Biochemist: The starting design is a 67-residue minibinder against the acyl-CoA thioester hydrolase YbgC from Planctomycetota.

The target sequence is MSTEHFPQNVTVDSNTTQIVPRYVETDQGGVVHHTVYPIYFEVGRTELLRDNGLAYSELEKAGVFFVVSDMTVKYRRPAFYDEKLLLITTCTKTTNARVEHHYELKRAETGVTLAEGTTTLACIDKQGKVCRMPEFMFPED

The binder starts as DNYDEKFLAELLLGAFGEAYKNGFSRRKRREFMDEVRPIIELQARGEISRSEAEALVAELFERFKAQ

Modelled complex:
């Protein structure tokens, strides 16, 4: 998967996270409820940052916070309770105050895409003011 | 809010920043940070001083840089 670099301080990265839906995440019939996908997306981008050597909680302790300013979800096929899913999370764009991610959720057994989505995170300080992200938060290898 | 918490958070991020500026690969950077965190925990428990934590992180950084 191709990713883009900005003129400075942009990293592009991806990872794959295994997800197994639980009963609480499903409606009648064991289908994952449409409101659950943003939670899966958060798991994916959290693990991607951990793969880079940091955790969002560590940034928060230093006064650097992120909020979702925009999100999209496209539902293609149902996901079911207790099946293995693979979530591919890609950091697609980083500026000094924003981070964009793309998500693709697949059924592990077949490789079929079940859902896709995007998020944009805005960097904010403790006072809720938009701020500059540390230059090295998403380094590229 | 805790004075020690801010110090430790800044030590952690500073270590990451130095690894990044010195071109550590993603794997090397992750491995380095995994060794930084135990030092952070020792200081948080009061088992070493702040200056000892800073020195240990600096020593660790130099060891990783030489690899």
């Amino acid at each position: 998967m191709s990713t883009e670099h900005f003129p400075q301080n942009v990293t592009v990265d991806s990872n794959t996270t295994q997800i197994v839906p639980r009963y609480v995440e499903t409606d009648q019939g064991g289908v994952v409820h449409h409101t659950v996908y943003p939670i899966y997306f958060e798991v994916g981008r959290t693990e991607l940052l951990r793969d880079n050597g940091l955790a969002y909680s560590e940034l928060e302790k230093a006064g650097v916070f992120f909020v979702v300013s925009d999100m999209t979800v496209k539902y293609r096929r149902p996901a079911f309770y207790d099946e293995k899913l693979l979530l591919i999370t890609t950091c697609t764009k980083t500026t000094n105050a924003r981070v964009e991610h793309h998500y693709e959720l697949k059924r592990a057994e077949t490789g079929v895409t079940l859902a896709e989505g995007t998020t944009t995170l805005a960097c904010i300080d403790k006072q809720g003011k938009v701020c500059r992200m540390p230059e090295f938060m998403f380094p590229e290898d | 809010d805790n004075y020690d918490e801010k110090f430790l958070a800044e030590l952690l991020l500073g270590a990451f920043g130095e690894a990044y500026k010195n071109g550590f690969s993603r794997r090397k950077r992750r491995e380095f940070m995994d060794e930084v965190r135990p030092i952070i925990e020792l200081q948080a428990r009061g088992e070493i001083s702040r200056s000892e934590a800073e020195a240990l992180v600096a020593e660790l950084f130099e060891r990783f840089k030489a690899q």

How does it sit on the target?

Structural biologist: All structures and outcomes here are computed from predicted interfaces, not measured. On the binder's first helix, A9, L12 and L13 rest against the target's L54 to A62 stretch, F16 lies on target N52, G53, L54 and F136, and Y20 meets target P139. On the second helix, R26, R30 and R37 form salt bridges with target D13, D51 and E58 respectively, while R29 hydrogen-bonds to target N52.

Biochemist: What happens with F24->Y and R29->N in the binder?

Structural biologist: The variant ranks far worse, so the starting design stays. R29 bonds to both the backbone and side chain of target N52, whereas F24, in a loop, has no regular partner. Asparagine may be too short to keep those bonds, but the variant cannot be placed reliably, and the two changes cannot be separated.

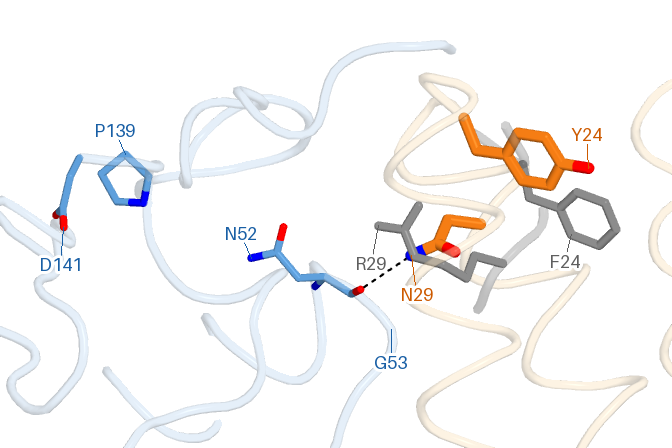
R29->N and F24->Y near target N52, G53, P139 and D141, with old side chains gray, new ones orange and target residues blue. Only one of the repeated predictions is pictured each time, with dashes for its possible hydrogen bonds; only those that persist from model to model count as bonds in the text.

Biochemist: And E10->L with F16->Y?

Structural biologist: That ranks better and becomes the best design so far. Y16 still lies against target G53, L54 and F136, and adds a hydrogen bond to the backbone of N52. Tyrosine plausibly suits a spot where a nonpolar patch borders exposed backbone. L10 now grazes target A62, though, and may share the credit.

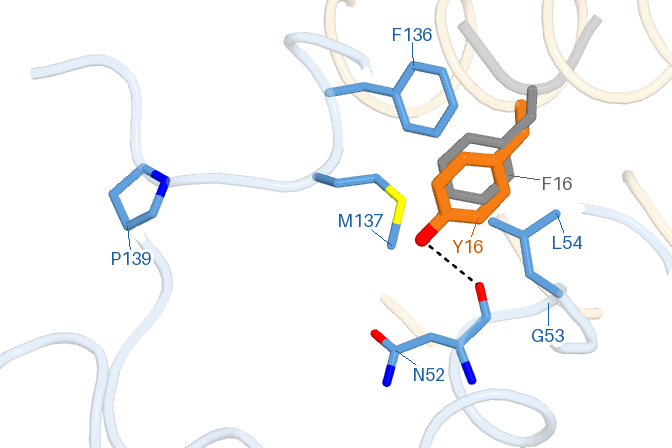
F16->Y beside target N52, G53, L54 and F136.

Biochemist: What about L12->A, R29->Q and R37->I?

Structural biologist: They make a far poorer predicted binder, with no dependable placement, and are dropped. L12 leans on target E58, R29 bonds to target N52, and R37 holds both target E58 and the backbone of G53. Isoleucine can make neither polar link, which is one likely cost among several.

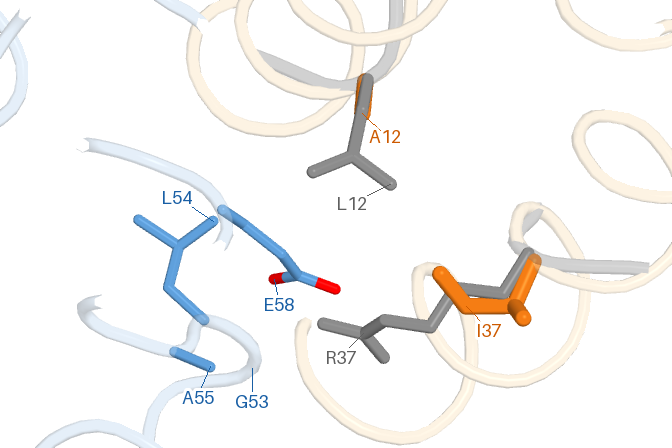
R37->I and L12->A near target G53 and E58, with the variant laid onto the earlier pose.

Biochemist: How do Y16->L and R37->E fare?

Structural biologist: The calculation strongly disfavors them and finds no convincing bound arrangement. Leucine lacks the hydroxyl that can bond to target N52, and glutamate would bring a negative charge up to target E58. Either could be responsible.

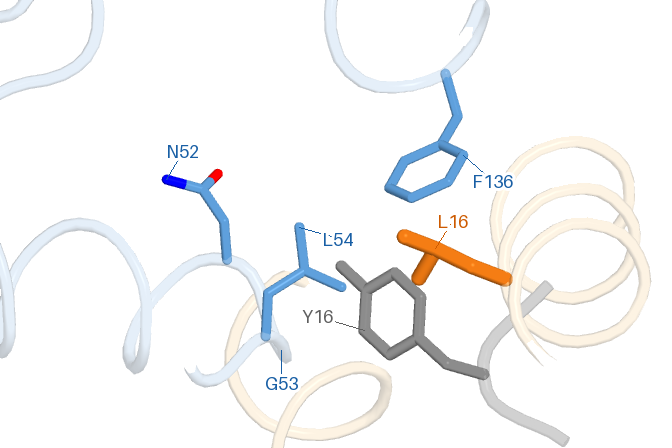
Y16->L with target N52, G53, L54 and F136.

Biochemist: What does F7->E do alone?

Structural biologist: It ranks higher and is carried forward. Neither side chain keeps a hold on the target, but nearby binder E5 and K6 gain contacts with target K61 and A62 respectively. The benefit looks indirect, perhaps through the seating of the start of the first helix.

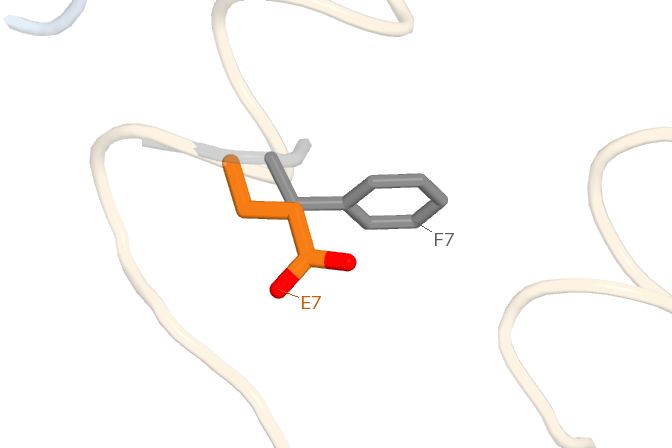
F7->E, with no target residue close enough to draw.

Biochemist: Then Y20->L, F32->L and E41->A?

Structural biologist: This step is superior by the score, and all three join the best design so far. L20 rests on target F136 as the tyrosine did, so that contact needs no ring. Binder positions 32 and 41 have no lasting target contact before or after. The contacts do not explain the gain.

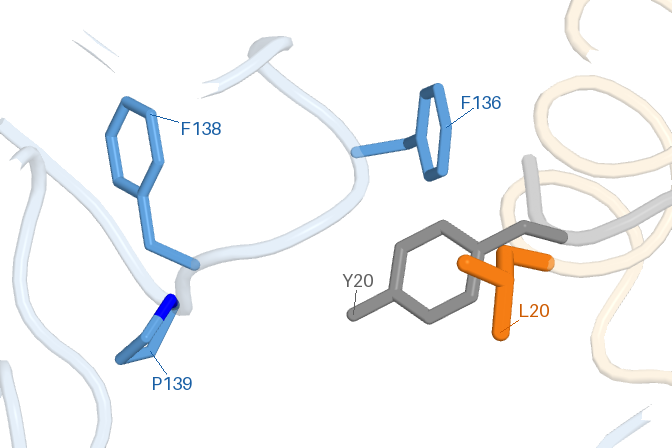
Y20->L near target F136, F138 and P139.

Biochemist: What comes of R30->L with I39->V?

Structural biologist: The pair ranks far lower and is set aside. R30 lies against target D51 and G53, while I39 is off the interface. With no trustworthy placement for the variant, I cannot tell whether the cause is the altered contact, a change within the binder, or the combination.

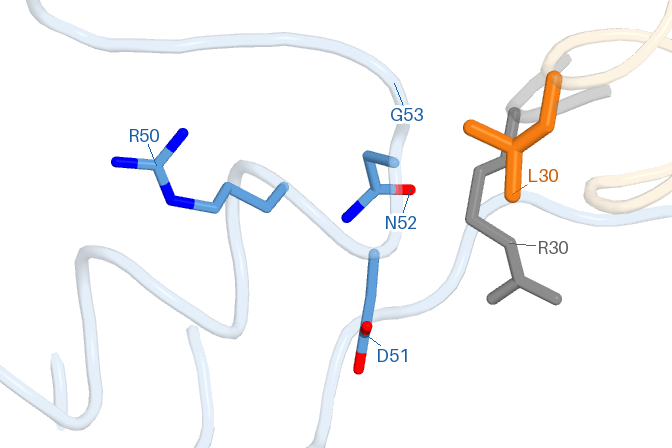
R30->L beside target R50, D51, N52 and G53.

Biochemist: And A9->T with R37->E?

Structural biologist: It is far inferior by the score, and its position on the target is uncertain. A9 fits against target K61 and A62, where branched threonine might crowd. Reversing the charge at binder position 37 also rules out the salt bridge to target E58, so threonine may not be the problem.

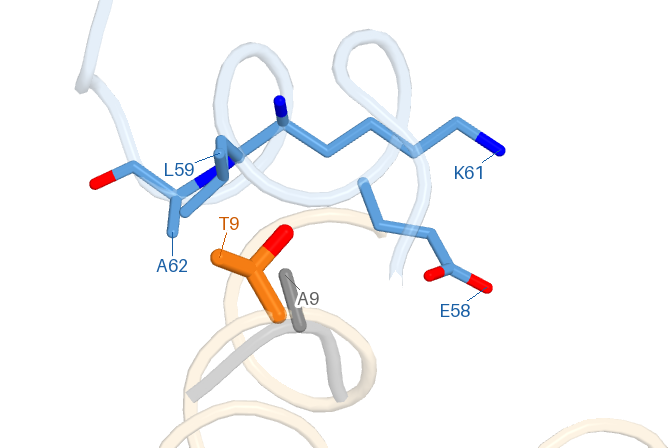
A9->T near target E58, K61 and A62, with the variant laid onto the earlier pose.

Biochemist: How about K6->V and L13->F?

Structural biologist: This ranks far worse. F13 keeps the leucine's contacts with target L54, L59, A62 and F136 and adds E58, while V6 gives up target A62 and only brushes K61. Elsewhere, binder A9 loses target K61, and binder L20 loses target F136. The larger ring may prop the helix away from the surface, although valine could contribute.

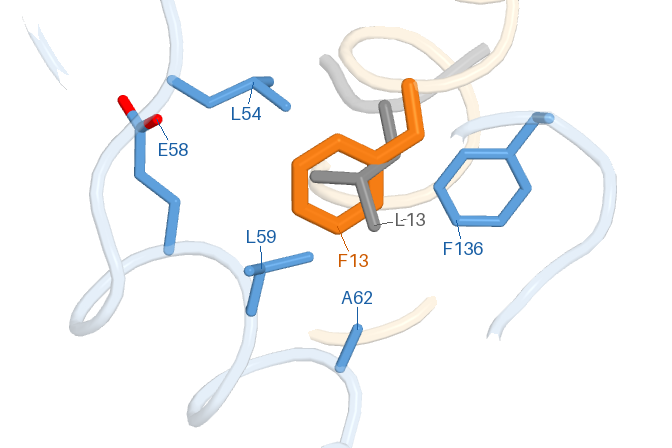
L13->F among target L54, E58, L59, A62 and F136.

Biochemist: What follows from E5->I and R37->W?

Structural biologist: The result is a much poorer predicted binder, without a reliable docked position. E5 normally touches target K61, and isoleucine removes a negative charge beside that lysine. Tryptophan offers bulk but cannot replace the salt bridge from R37 to target E58, which probably matters.

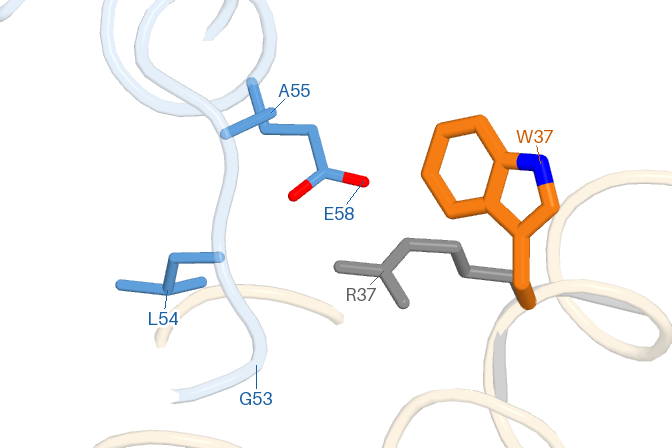
R37->W near target G53 and E58, with the variant laid onto the earlier pose.

Biochemist: And P38->K by itself?

Structural biologist: It ranks about the same, so proline stays. Neither residue engages the target, and binder L10 settling against target A62 brings no clear advantage.

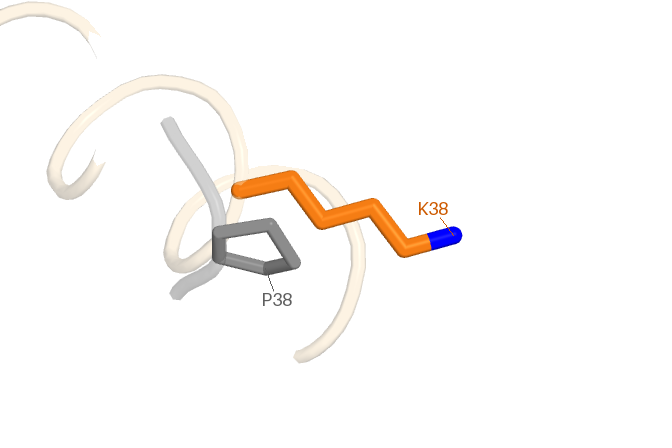
P38->K, with no target residue near enough to show.

Biochemist: What about D4->S, E18->Y and A55->R?

Structural biologist: They rank lower and are not kept. Y18 just skims target M137 and F138, and the other two stay off the interface. The binder shifts: its K6 pairs with target D125 and its L10 meets target V64 and C131, while its E5, K6 and A9 lose contacts at target K61 and A62. The new contacts apparently do not repay the loss.

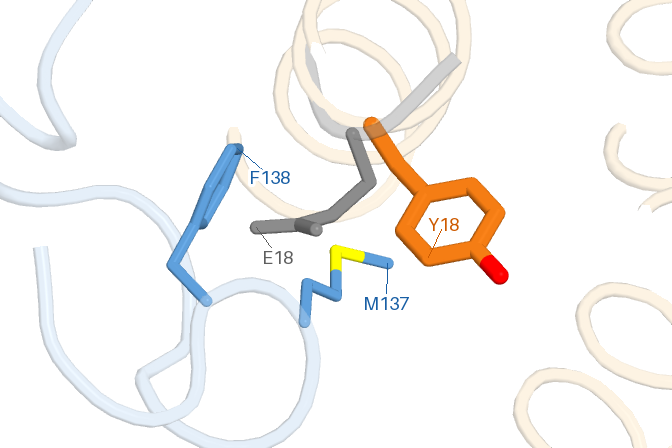
E18->Y by target M137 and F138, with the old binder laid onto the new pose.

Biochemist: How does R27->Q do?

Structural biologist: The ranking is essentially unchanged, and R27 is retained. Unlike its neighbor R26, this binder position has no consistent target partner with either side chain.

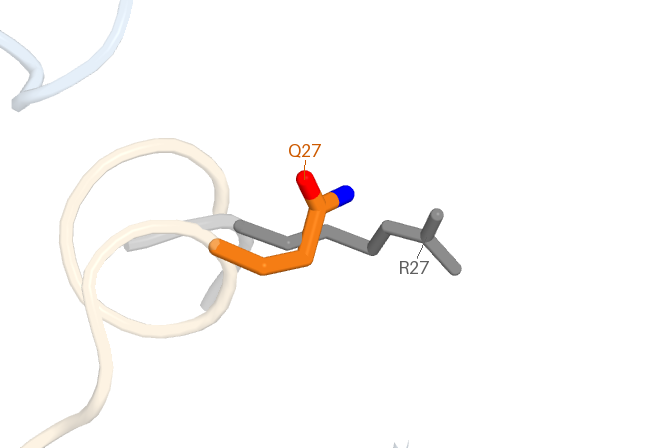
R27->Q, with no target residue within drawing distance.

Biochemist: And Y16->Q, R26->Q and R30->F?

Structural biologist: That combination is heavily disfavored by the calculation, with no credible placement. It removes the ring lying on target L54 and F136, and alters the contact with target D51 and G53. It also takes away R26, which at this stage pairs with target D13 and bonds to the backbone of S14. Any of these could contribute.

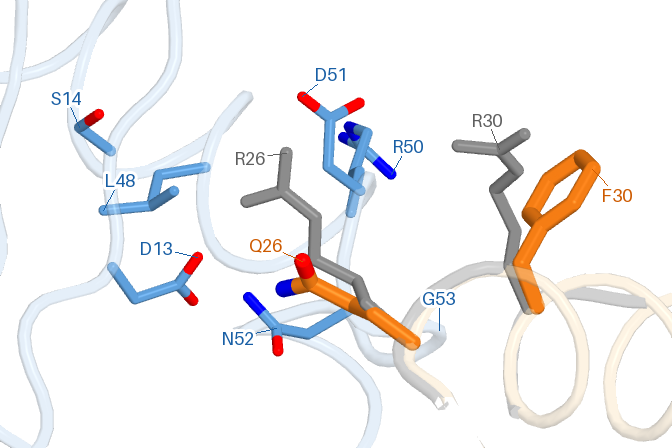
R26->Q and R30->F near target D13, S14, D51 and G53, with the variant laid onto the earlier pose.

Biochemist: What do K6->E, P38->A and L60->A give?

Structural biologist: They rank about level with the best design so far and are not adopted. E6 stays on target A62 and adds a salt bridge to target K126, while both alanines are off the interface. Binder L10 and R29 gain target A62 and V10 respectively, but R26 trades target D13, S14 and N52 for V12. Gains and losses may cancel.

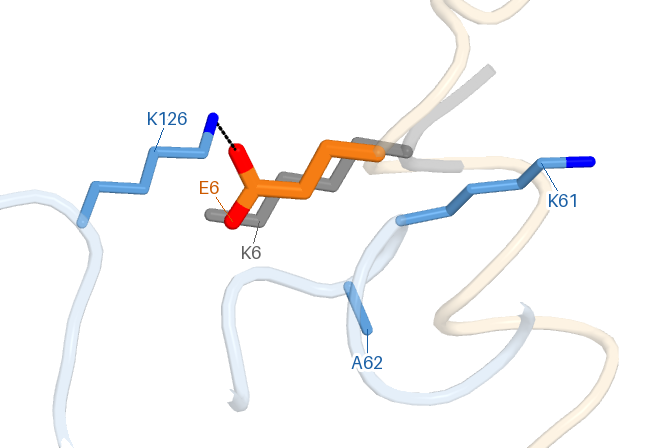
K6->E with target K61, A62 and K126.

Biochemist: Then L13->Y, R26->T and R30->Y?

Structural biologist: The variant ranks far lower, and how it would sit is unresolved. Tyrosine brings bulk and a hydroxyl to the nonpolar site around target L54 and L59, consistent with the suspected crowding by phenylalanine. Two arginines contacting target D51 go as well, so the cause is not isolated.

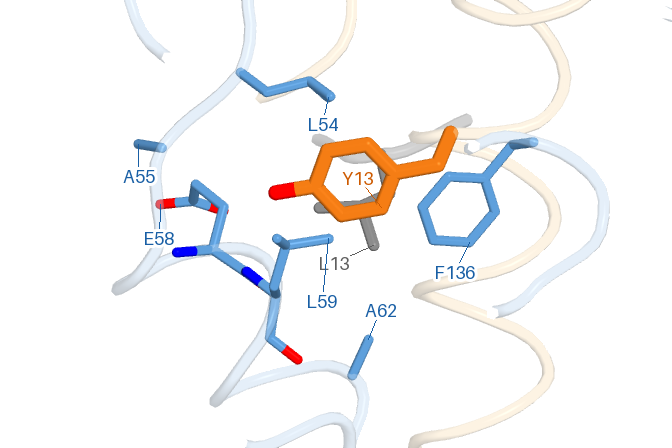
L13->Y among target L54, L59, A62 and F136.

Biochemist: What about Y16->G with L20->I?

Structural biologist: It is a far poorer predicted binder and finds no well-defined seat. Glycine removes the ring and its hydrogen bond to target N52, and tends to destabilize helices. That seems likelier to matter than reshaping the leucine on target F136, though the changes come together.

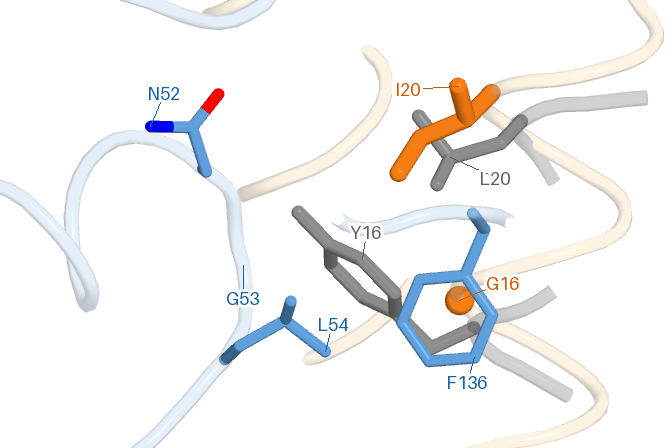
Y16->G and L20->I near target N52, G53, L54 and F136.

Biochemist: And A9->G with R37->E?

Structural biologist: By the score it is far inferior, again without a dependable placement. Glycine gives up the methyl group against target K61 and A62, and glutamate would face target E58. Every variant replacing R37 ranks far worse, which suggests it is important, although it never changes alone.

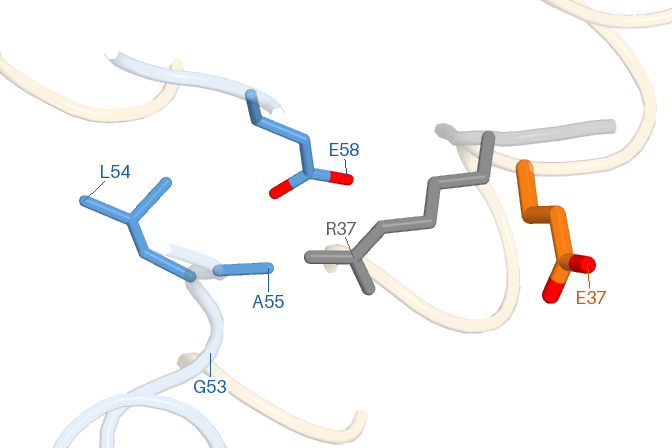
R37->E near target G53 and E58, with the variant laid onto the earlier pose.

Biochemist: How do L8->A and R30->L fare?

Structural biologist: The calculation favors them, and both are kept. Binder position 8 remains off the interface, and L30 lies on target N52 and G53 instead of D51 and G53. The binder shifts, bringing its L10 onto target A62. Its R26 leaves target D13 and S14, gaining V12 and a backbone-to-backbone hydrogen bond with N9. The same R30->L ranks far lower alongside I39->V, so the accompanying change matters, and leucine cannot take sole credit.

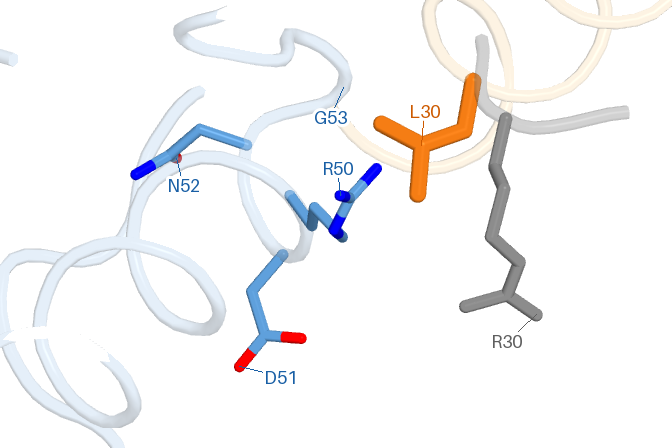
R30->L with target R50, D51, N52 and G53.

Biochemist: Which design is best overall?

Structural biologist: That one, carrying F7->E, L8->A, E10->L, F16->Y, Y20->L, R30->L, F32->L and E41->A. It ranks far better than the start, and its interface is predicted with confidence.

Its sequence is DNYDEKEAALLLLGAYGEALKNGFSRRKRLELMDEVRPIIALQARGEISRSEAEALVAELFERFKAQ

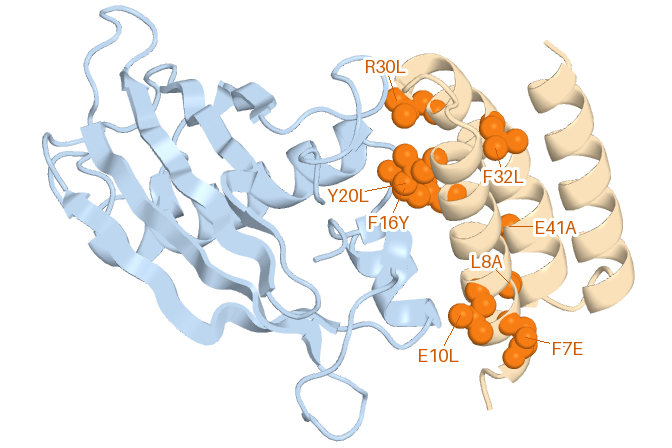
The final complex, with the target pale blue, the binder pale orange and side chains that differ from the start as orange spheres.

Biochemist: So what does this target want from a binder?

Structural biologist: The predictions favor a closely fitted, mostly nonpolar first helix: small A9 against target K61 and A62, leucine at 13 on target L54, L59, A62 and F136, and leucine at 20 on target F6 and F136. At 16 they favor tyrosine, which covers the same patch and bonds to the backbone of target N52.

On the second helix they favor arginines: R37 for target E58 and the G53 backbone, R29 for the target backbone at V10 and N52, and R26 along target N9 to V12 and D51. Position 30 can be leucine in a suitable context, and positions off the interface, such as 7, can matter too.

They argue against replacing R37, shortening R26 or R29, putting an aromatic ring at 13 or removing the one at 16. Those warnings all come from combined changes, so each is an inference.